Minibinder variants against a EutP/PduV family protein

The target is a EutP/PduV family microcompartment system protein from Enterococcaceae.

Target sequence: MKRVILIGETGSGKTTLMQLLNEWEIKYHKTQQVYFTDNVIDTPGEFLENRFYYNALVSSAVGADCIALVQSITNRQNYFPPCFSSRFTKPMIGIITKTDLNYDQADLDLAEKRLRLAGAKKVFSLSTVNQEGVSALKNFLLTKDF

Starting minibinder sequence: PSEEERKTAELRRELEEARRLRESPDDPGVDLVEKLSNDPRFSHLRVQAEAAREHIRKHPERKKKLIRFLLSVLLMRIQKLLEEIAKRQ

Folding the sequences together gives this model.
Amino acid sequence: MKRVILIGETGSGKTTLMQLLNEWEIKYHKTQQVYFTDNVIDTPGEFLENRFYYNALVSSAVGADCIALVQSITNRQNYFPPCFSSRFTKPMIGIITKTDLNYDQADLDLAEKRLRLAGAKKVFSLSTVNQEGVSALKNFLLTKDF
Amino acid sequence: PSEEERKTAELRRELEEARRLRESPDDPGVDLVEKLSNDPRFSHLRVQAEAAREHIRKHPERKKKLIRFLLSVLLMRIQKLLEEIAKRQ
Repeated sequence: MKRVILIGETGSGKTTLMQLLNEWEIKYHKTQQVYFTDNVIDTPGEFLENRFYYNALVSSAVGADCIALVQSITNRQNYFPPCFSSRFTKPMIGIITKTDLNYDQADLDLAEKRLRLAGAKKVFSLSTVNQEGVSALKNFLLTKDF
Repeated sequence: PSEEERKTAELRRELEEARRLRESPDDPGVDLVEKLSNDPRFSHLRVQAEAAREHIRKHPERKKKLIRFLLSVLLMRIQKLLEEIAKRQ
């Protein structure tokens, strides 16, 4: 199973998603080891331009199998800069959260485009409220292949 | 308890405190971040803490967000150290 780090702004739903993934790991793997609980980094967008904070993110990712860039569908700001992945040695995915809320296809397309420009190779759209889209992410995390 | 066991127990307590602080609306964890930034096992945290101090001086409204960012990095580092210790046993 892949070890993932969730990176994104406060309020993007990262903590809720991590809690859901941990419940799934306990329920189906019958383990008391919580694999994902602490792999969440709150990174305000204004910090991503500073090399010291970016380098801290790169260092933190060394122990992970992949990095997930998390963004709410309701956040219309360009949060992750293009080529955000450039110094990371692990593959990136994107996760668009809160898809249970109102949005149009243009919002979804823009969010996916921005995550791909940042370096995400695969983008998942999901809601932790109704759990739509969560199965695709779980299936991706179950394999050790990328 | 041996010195190694004592240090491991301290890391577990620090992990639990960091988890609690992540959930706290009022305390972003300044004291814990400063304590551990002076620990040789977290030397990269010292560099980021110094950069954060300068950043906060210019933008004091960002202090809570910055400390929470450093706390997240610290949590992952403590977890990594505890995993390495467990593998040696």

Every structure and outcome here is a computed prediction, and none comes from an experiment.

The first design, p.Arg62Glu + p.Leu66Tyr, ranks about level with the starting sequence, which remains the parent sequence. Binder Arg62, in a loop, lies against target Glu46 and Phe47, whereas the glutamate hydrogen bonds to target Tyr53. In binder helix 4, Tyr66 meets target Phe47 and Tyr53 just as the leucine does. The binder shifts, so that its Phe69 gains target Pro44 and Ser60 while its Ala51 loses target Phe52. Such gains and losses may cancel out.

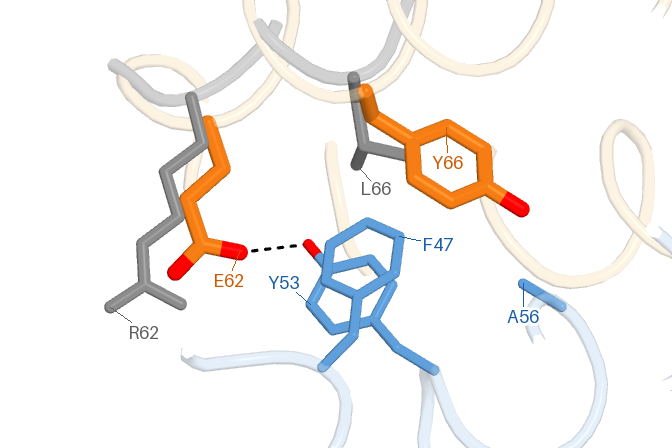
Close-up of p.Arg62Glu + p.Leu66Tyr, with old side chains in gray, new ones in orange, and target Phe47, Tyr53 and Ala56 in blue. In every panel, a dashed line is a polar contact in that particular model; the text follows the consensus of the predictions, so the two can differ.

The mutation p.Leu75Ile is predicted to boost binding and becomes part of the parent sequence. Either side chain rests against target Asp38 from binder helix 4, but the binder settles differently. Its Val47 now reaches target Asn55, and its Gln48 trades a hydrogen bond to the backbone of target Phe52 for one to that of Ser59. Isoleucine branches closer to the main chain and may favor this placement, although the local contact does not explain the gain.

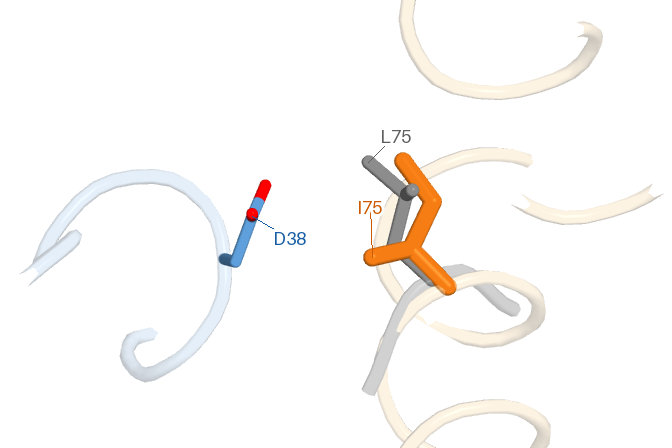
Binder mutation p.Leu75Ile beside target Asp38.

With p.Gln79Arg, predicted binding is essentially unchanged, and the parent sequence keeps its glutamine. Binder Gln79, in helix 4, only grazes target Arg3, Asp38 and Asn39. Arginine packs against Asp38 and hydrogen bonds to Asn39, but it also brings a positive charge close to Arg3. That repulsion plausibly offsets the closer contact.

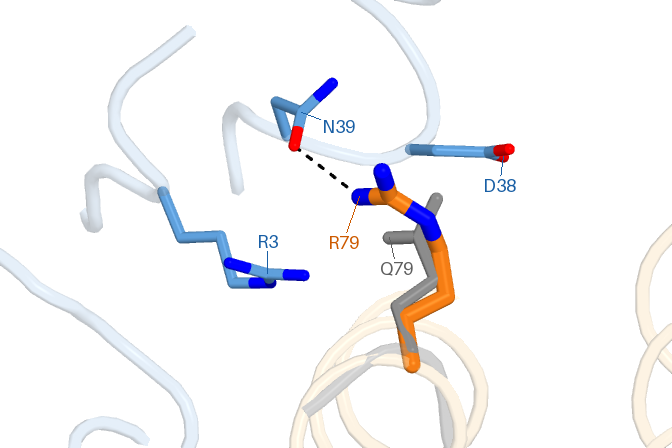
Binder mutation p.Gln79Arg with target Arg3, Asp38 and Asn39.

At the same position, p.Gln79Glu ranks far lower than the parent sequence and is dropped. The binder cannot be placed reliably on the target, so there are no new contacts to interpret. One possibility is that a negative charge is poorly tolerated near target Asp38, where neutral glutamine and positive arginine are both accepted.

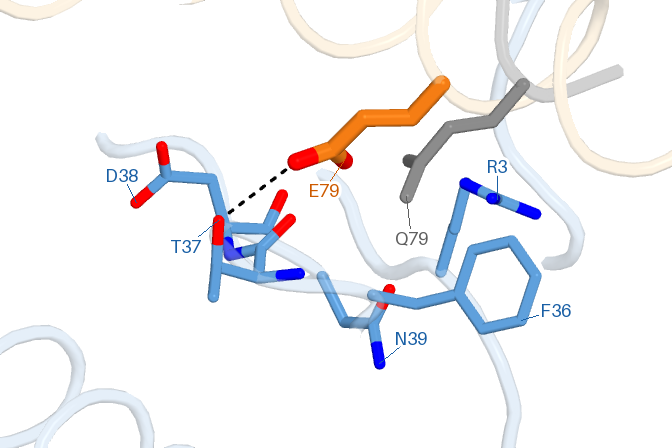
Binder mutation p.Gln79Glu with target Arg3 and the stretch from Phe36 to Asn39.

The mutation p.Val73Phe is expected to reduce affinity and is not kept. Binder Val73, in helix 4, sits against target Ile41 and Ser60, and phenylalanine retains both while reaching target Leu57. Elsewhere, binder Val47 loses target Asn55, binder Met76 loses target Ala64, and binder Gln48 gives up its hydrogen bond to target Ser59. The ring may be too bulky to fit without disturbing the surrounding interface.

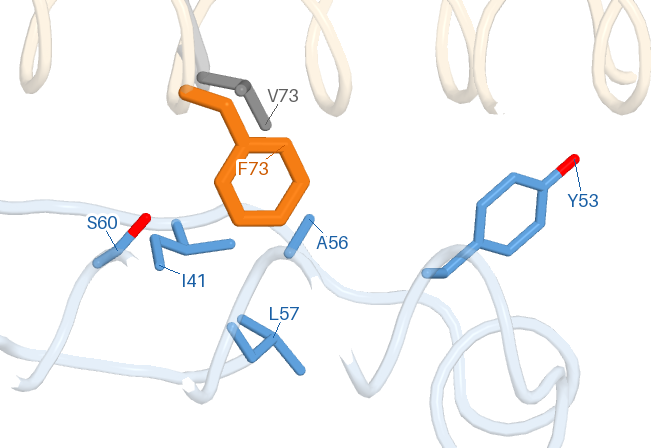
Binder mutation p.Val73Phe among target Ile41, Tyr53, Ala56, Leu57 and Ser60.

Predicted binding is greatly improved by p.Gln48Val, and this design becomes the parent sequence. Binder Gln48, in helix 3, contacts Ala56, Ser59 and Ser60 on a target helix and hydrogen bonds to the Ser59 backbone. Valine keeps only the packing against the serines. A likely reading is that a compact nonpolar side chain suits these small residues better than a flexible amide, which is costly to immobilize and strip of water even when it forms a hydrogen bond.

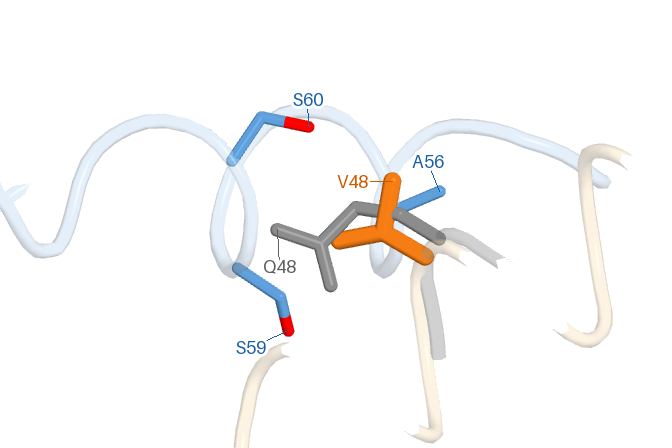
Binder mutation p.Gln48Val facing target Ala56, Ser59 and Ser60.

The mutation p.His44Phe is predicted to diminish binding sharply, so histidine stays. From binder helix 3, His44 lies against target Ser59 and Val62, while phenylalanine contacts target Ala56 and Ser59. Binder Arg77 also loses its contact with target Val62. Uncovering that valine may contribute, as may replacing a polar ring with a larger, wholly nonpolar one.

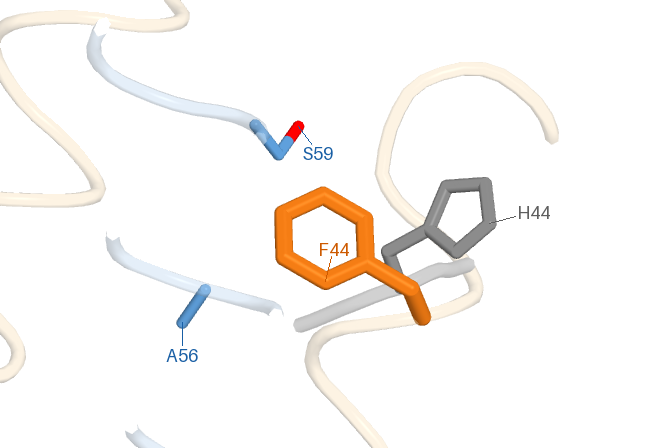
Binder mutation p.His44Phe next to target Ala56 and Ser59.

The design p.Val47Pro + p.Gln79Met leaves predicted binding about where it is, and neither mutation is retained. In binder helix 3, Val47 touches target Asn55 and Ser59, and proline keeps only Ser59. Methionine packs against target Asp38, which the glutamine merely brushes. Binder His44 loses its packing with target Ser59, but backbone hydrogen bonds now link both His44 and binder Val48 to that serine. The mutations could each be neutral or could offset one another.

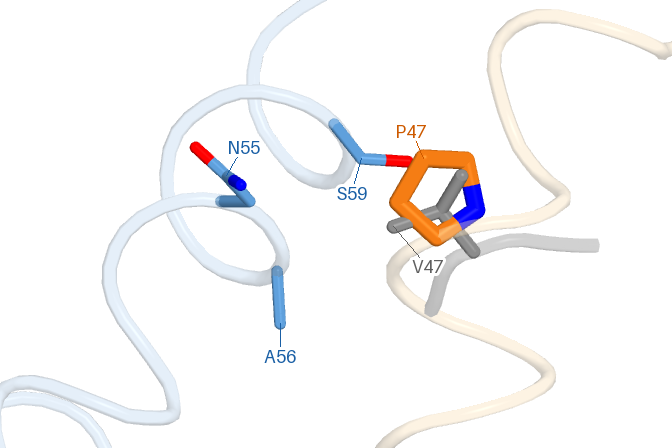
Binder mutation p.Val47Pro with target Asn55, Ala56 and Ser59.

A design carrying p.Ala51Met ranks alongside the parent sequence and does not replace it. Binder Ala51, in helix 3, contacts target Phe47 and Tyr53. The longer methionine keeps Tyr53 and reaches target Asn55 and Ala56, but leaves Phe47. There appears to be room for it, though it only exchanges one patch of packing for another.

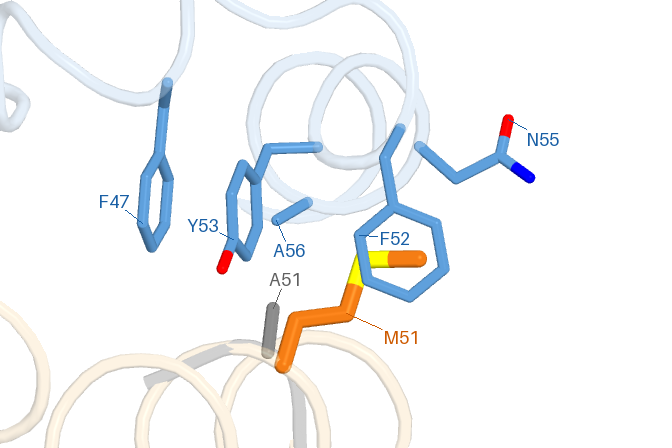
Binder mutation p.Ala51Met among target Phe47, Phe52, Tyr53, Asn55 and Ala56.

Together, p.Asp26Gly + p.Ala52Val are expected to enhance affinity, and both enter the parent sequence. Binder position 26 is in a loop and makes no lasting contact with the target as either residue. Position 52, in binder helix 3, only skims target Phe47 before and after. Binder Val48 gains target Ala56, while binder Arg22 loses target Thr37 and binder Arg62 stops packing against target Glu46. These contacts do not account for the improvement, and neither mutation can be credited alone.

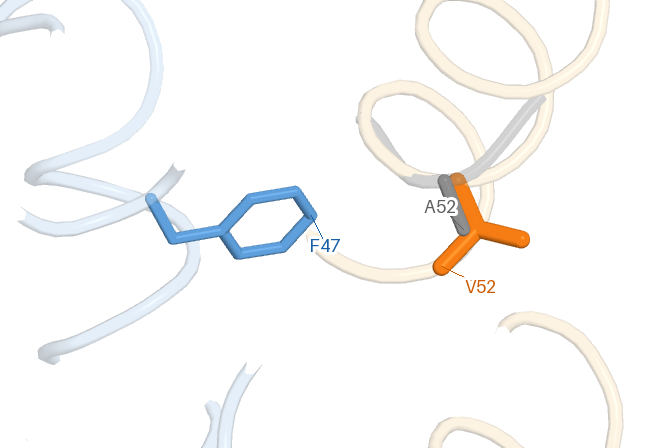
Binder mutation p.Ala52Val near target Phe47.

Predicted binding is reduced with p.His59Arg + p.Phe69Leu, and the pair is set aside. Binder His59, in a loop, has no consistent target partner, and arginine there hardly reaches target Glu46. Binder Phe69 spreads across target Ile41, Thr43, Pro44 and Phe47, whereas leucine covers only Pro44 and Phe47. Losing the broad aromatic ring on this largely nonpolar patch is the likelier cause, though the mutations are not tested separately.

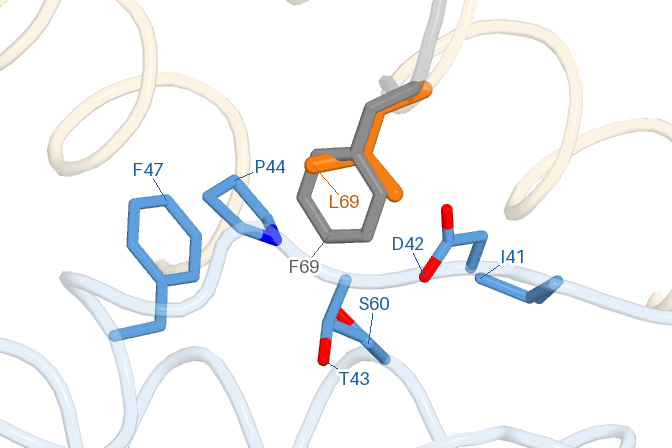
Binder mutation p.Phe69Leu with target Ile41 through Pro44, Phe47 and Ser60.

The p.Val73Lys design ranks much lower, and the parent sequence keeps valine. Lysine preserves the contacts with target Ile41 and Ser60 and adds a hydrogen bond to the Ser60 backbone. However, binder Arg19, His55 and Arg77 lose their packing with target Tyr35, Phe47 and Val62, respectively. As with phenylalanine, extra size seems to unsettle other contacts, and partly burying a charge beside target Ile41 probably adds to the cost.

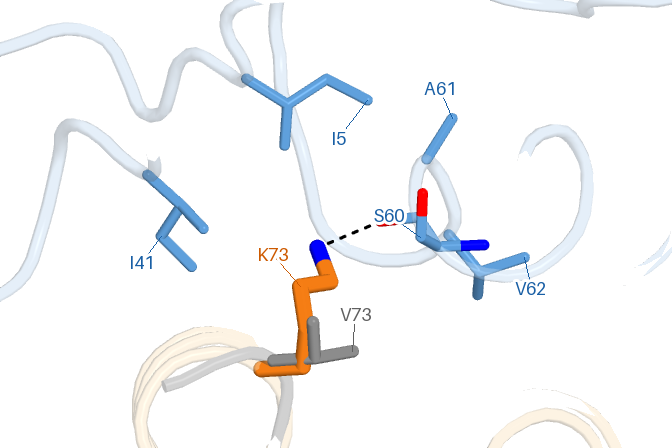
Binder mutation p.Val73Lys with target Ile5, Ile41, Ser60, Ala61 and Val62.

The mutation p.Lys80Ile makes little difference to predicted binding and is not carried forward. Binder Lys80, in helix 4, forms a salt bridge with target Asp65 but sits near the positive target Arg3. Isoleucine removes both the attraction and the repulsion and lies against target Arg3 and Gly63. The exchange appears to be roughly even.

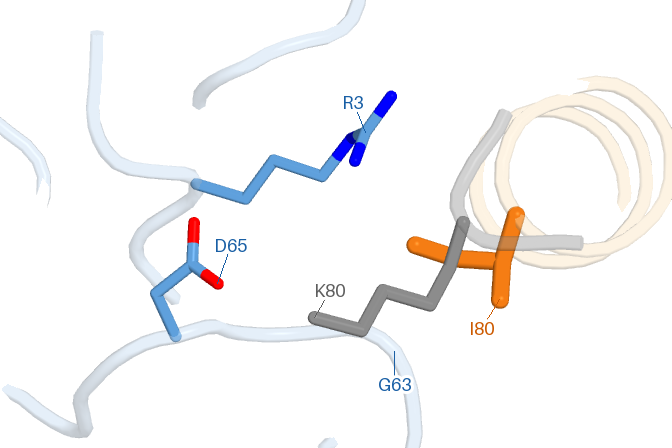
Binder mutation p.Lys80Ile beside target Arg3, Gly63 and Asp65.

For p.Leu66Val, predicted binding is about unchanged, and leucine stays. Binder Leu66 rests on target Pro44, while the shorter valine makes only glancing contact with target Pro44 and Phe47. The hydrogen bond from binder His55 to target Tyr53 is among the contacts lost elsewhere. Taken with the earlier design containing Tyr66, this suggests that the position tolerates a range of sizes.

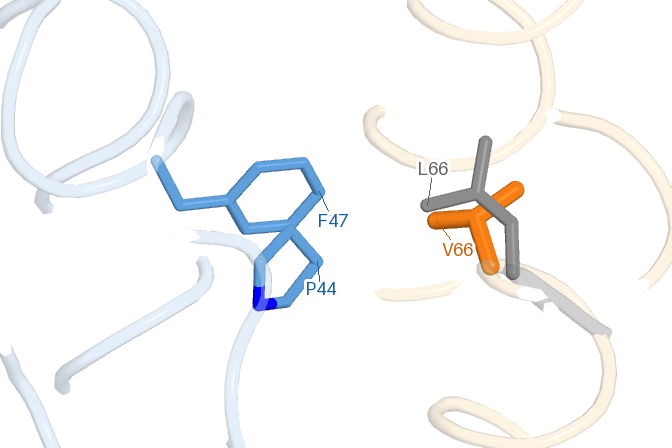
Binder mutation p.Leu66Val near target Pro44 and Phe47.

The combination p.Arg22Asn + p.Val73Leu is expected to reduce affinity substantially and is discarded. In binder helix 1, Arg22 forms a salt bridge with target Asp38, whereas asparagine makes no stable contact. Binder Arg19 loses its own salt bridge to Asp38 as well. Leucine at position 73 meets target Ile41 and Ser60 as valine does. The lost charge pairing is a plausible cause, but the other larger residues at position 73 also rank lower, so leucine may share the blame.

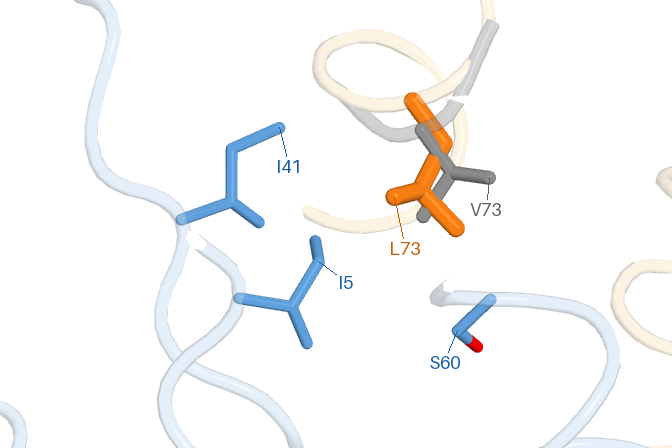
Binder mutation p.Val73Leu with target Ile5, Ile41 and Ser60.

The design p.Val47Glu + p.Val48Ala ranks lower than the parent sequence and is not adopted. Binder Val47 packs against target Asn55, and binder Val48 against target Ala56 and Ser59, but both replacements only brush this helix. Binder Glu54 also loses target Phe52, and binder Phe69 loses target Phe47. Alanine may be too small and glutamate too polar to maintain the packing, though their effects cannot be separated.

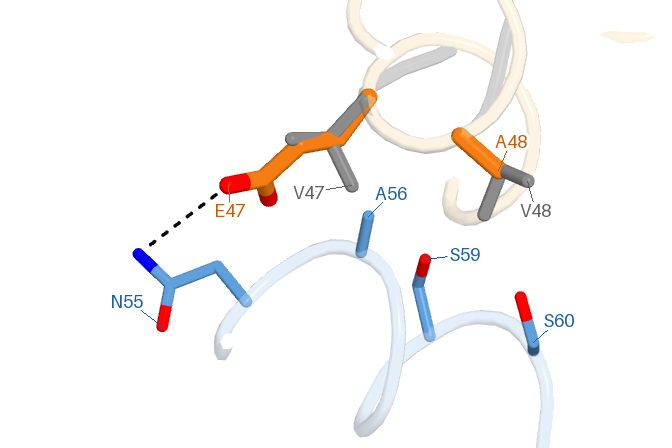
Binder mutations p.Val47Glu + p.Val48Ala opposite target Asn55, Ala56, Ser59 and Ser60.

The best design overall carries p.Asp26Gly + p.Gln48Val + p.Ala52Val + p.Leu75Ile. It ranks far higher than the starting sequence, and its interface is predicted with confidence.

Final minibinder sequence: PSEEERKTAELRRELEEARRLRESPGDPGVDLVEKLSNDPRFSHLRVVAEAVREHIRKHPERKKKLIRFLLSVLIMRIQKLLEEIAKRQ

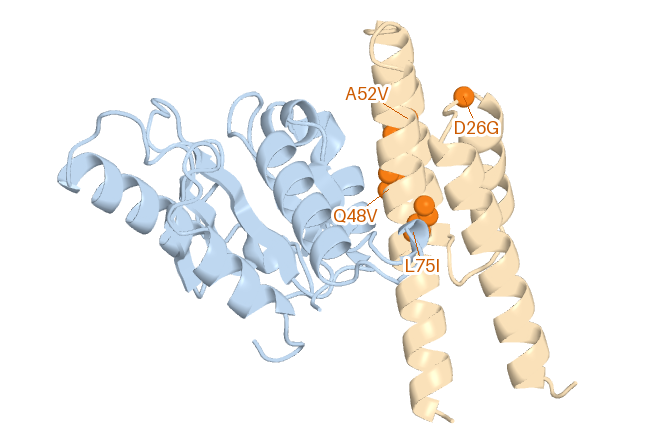
The whole final complex, with the target in pale blue, the binder in pale orange, and side chains that differ from the start as orange spheres.

Against this target, the predictions favor a closely fitted nonpolar center supplied by binder helices 3 and 4. The clearest gain comes from valine in place of glutamine at binder position 48, facing the small residues around target Ser59. Valine is also preferred at binder position 73, against target Ile41 and Ser60, and isoleucine is preferred to leucine at binder position 75. Evidence from paired mutations supports an aromatic ring at binder position 69, spanning target Ile41 to Phe47, and keeping binder Gly26 and Val52 together.

Around that center, the predictions favor binder His44 beside target Ser59 and Val62 and, less certainly, binder Arg19 and Arg22 paired with target Asp38. Binder positions 51, 62, 66 and 80 appear more forgiving, and position 79 accepts the neutral and positive residues tried. The binder changes that the predictions disfavor are a negative charge at 79, a bulky or charged residue at 73, and phenylalanine at 44, along with designs that thin the packing at 47 and 48 or break the salt bridges to target Asp38.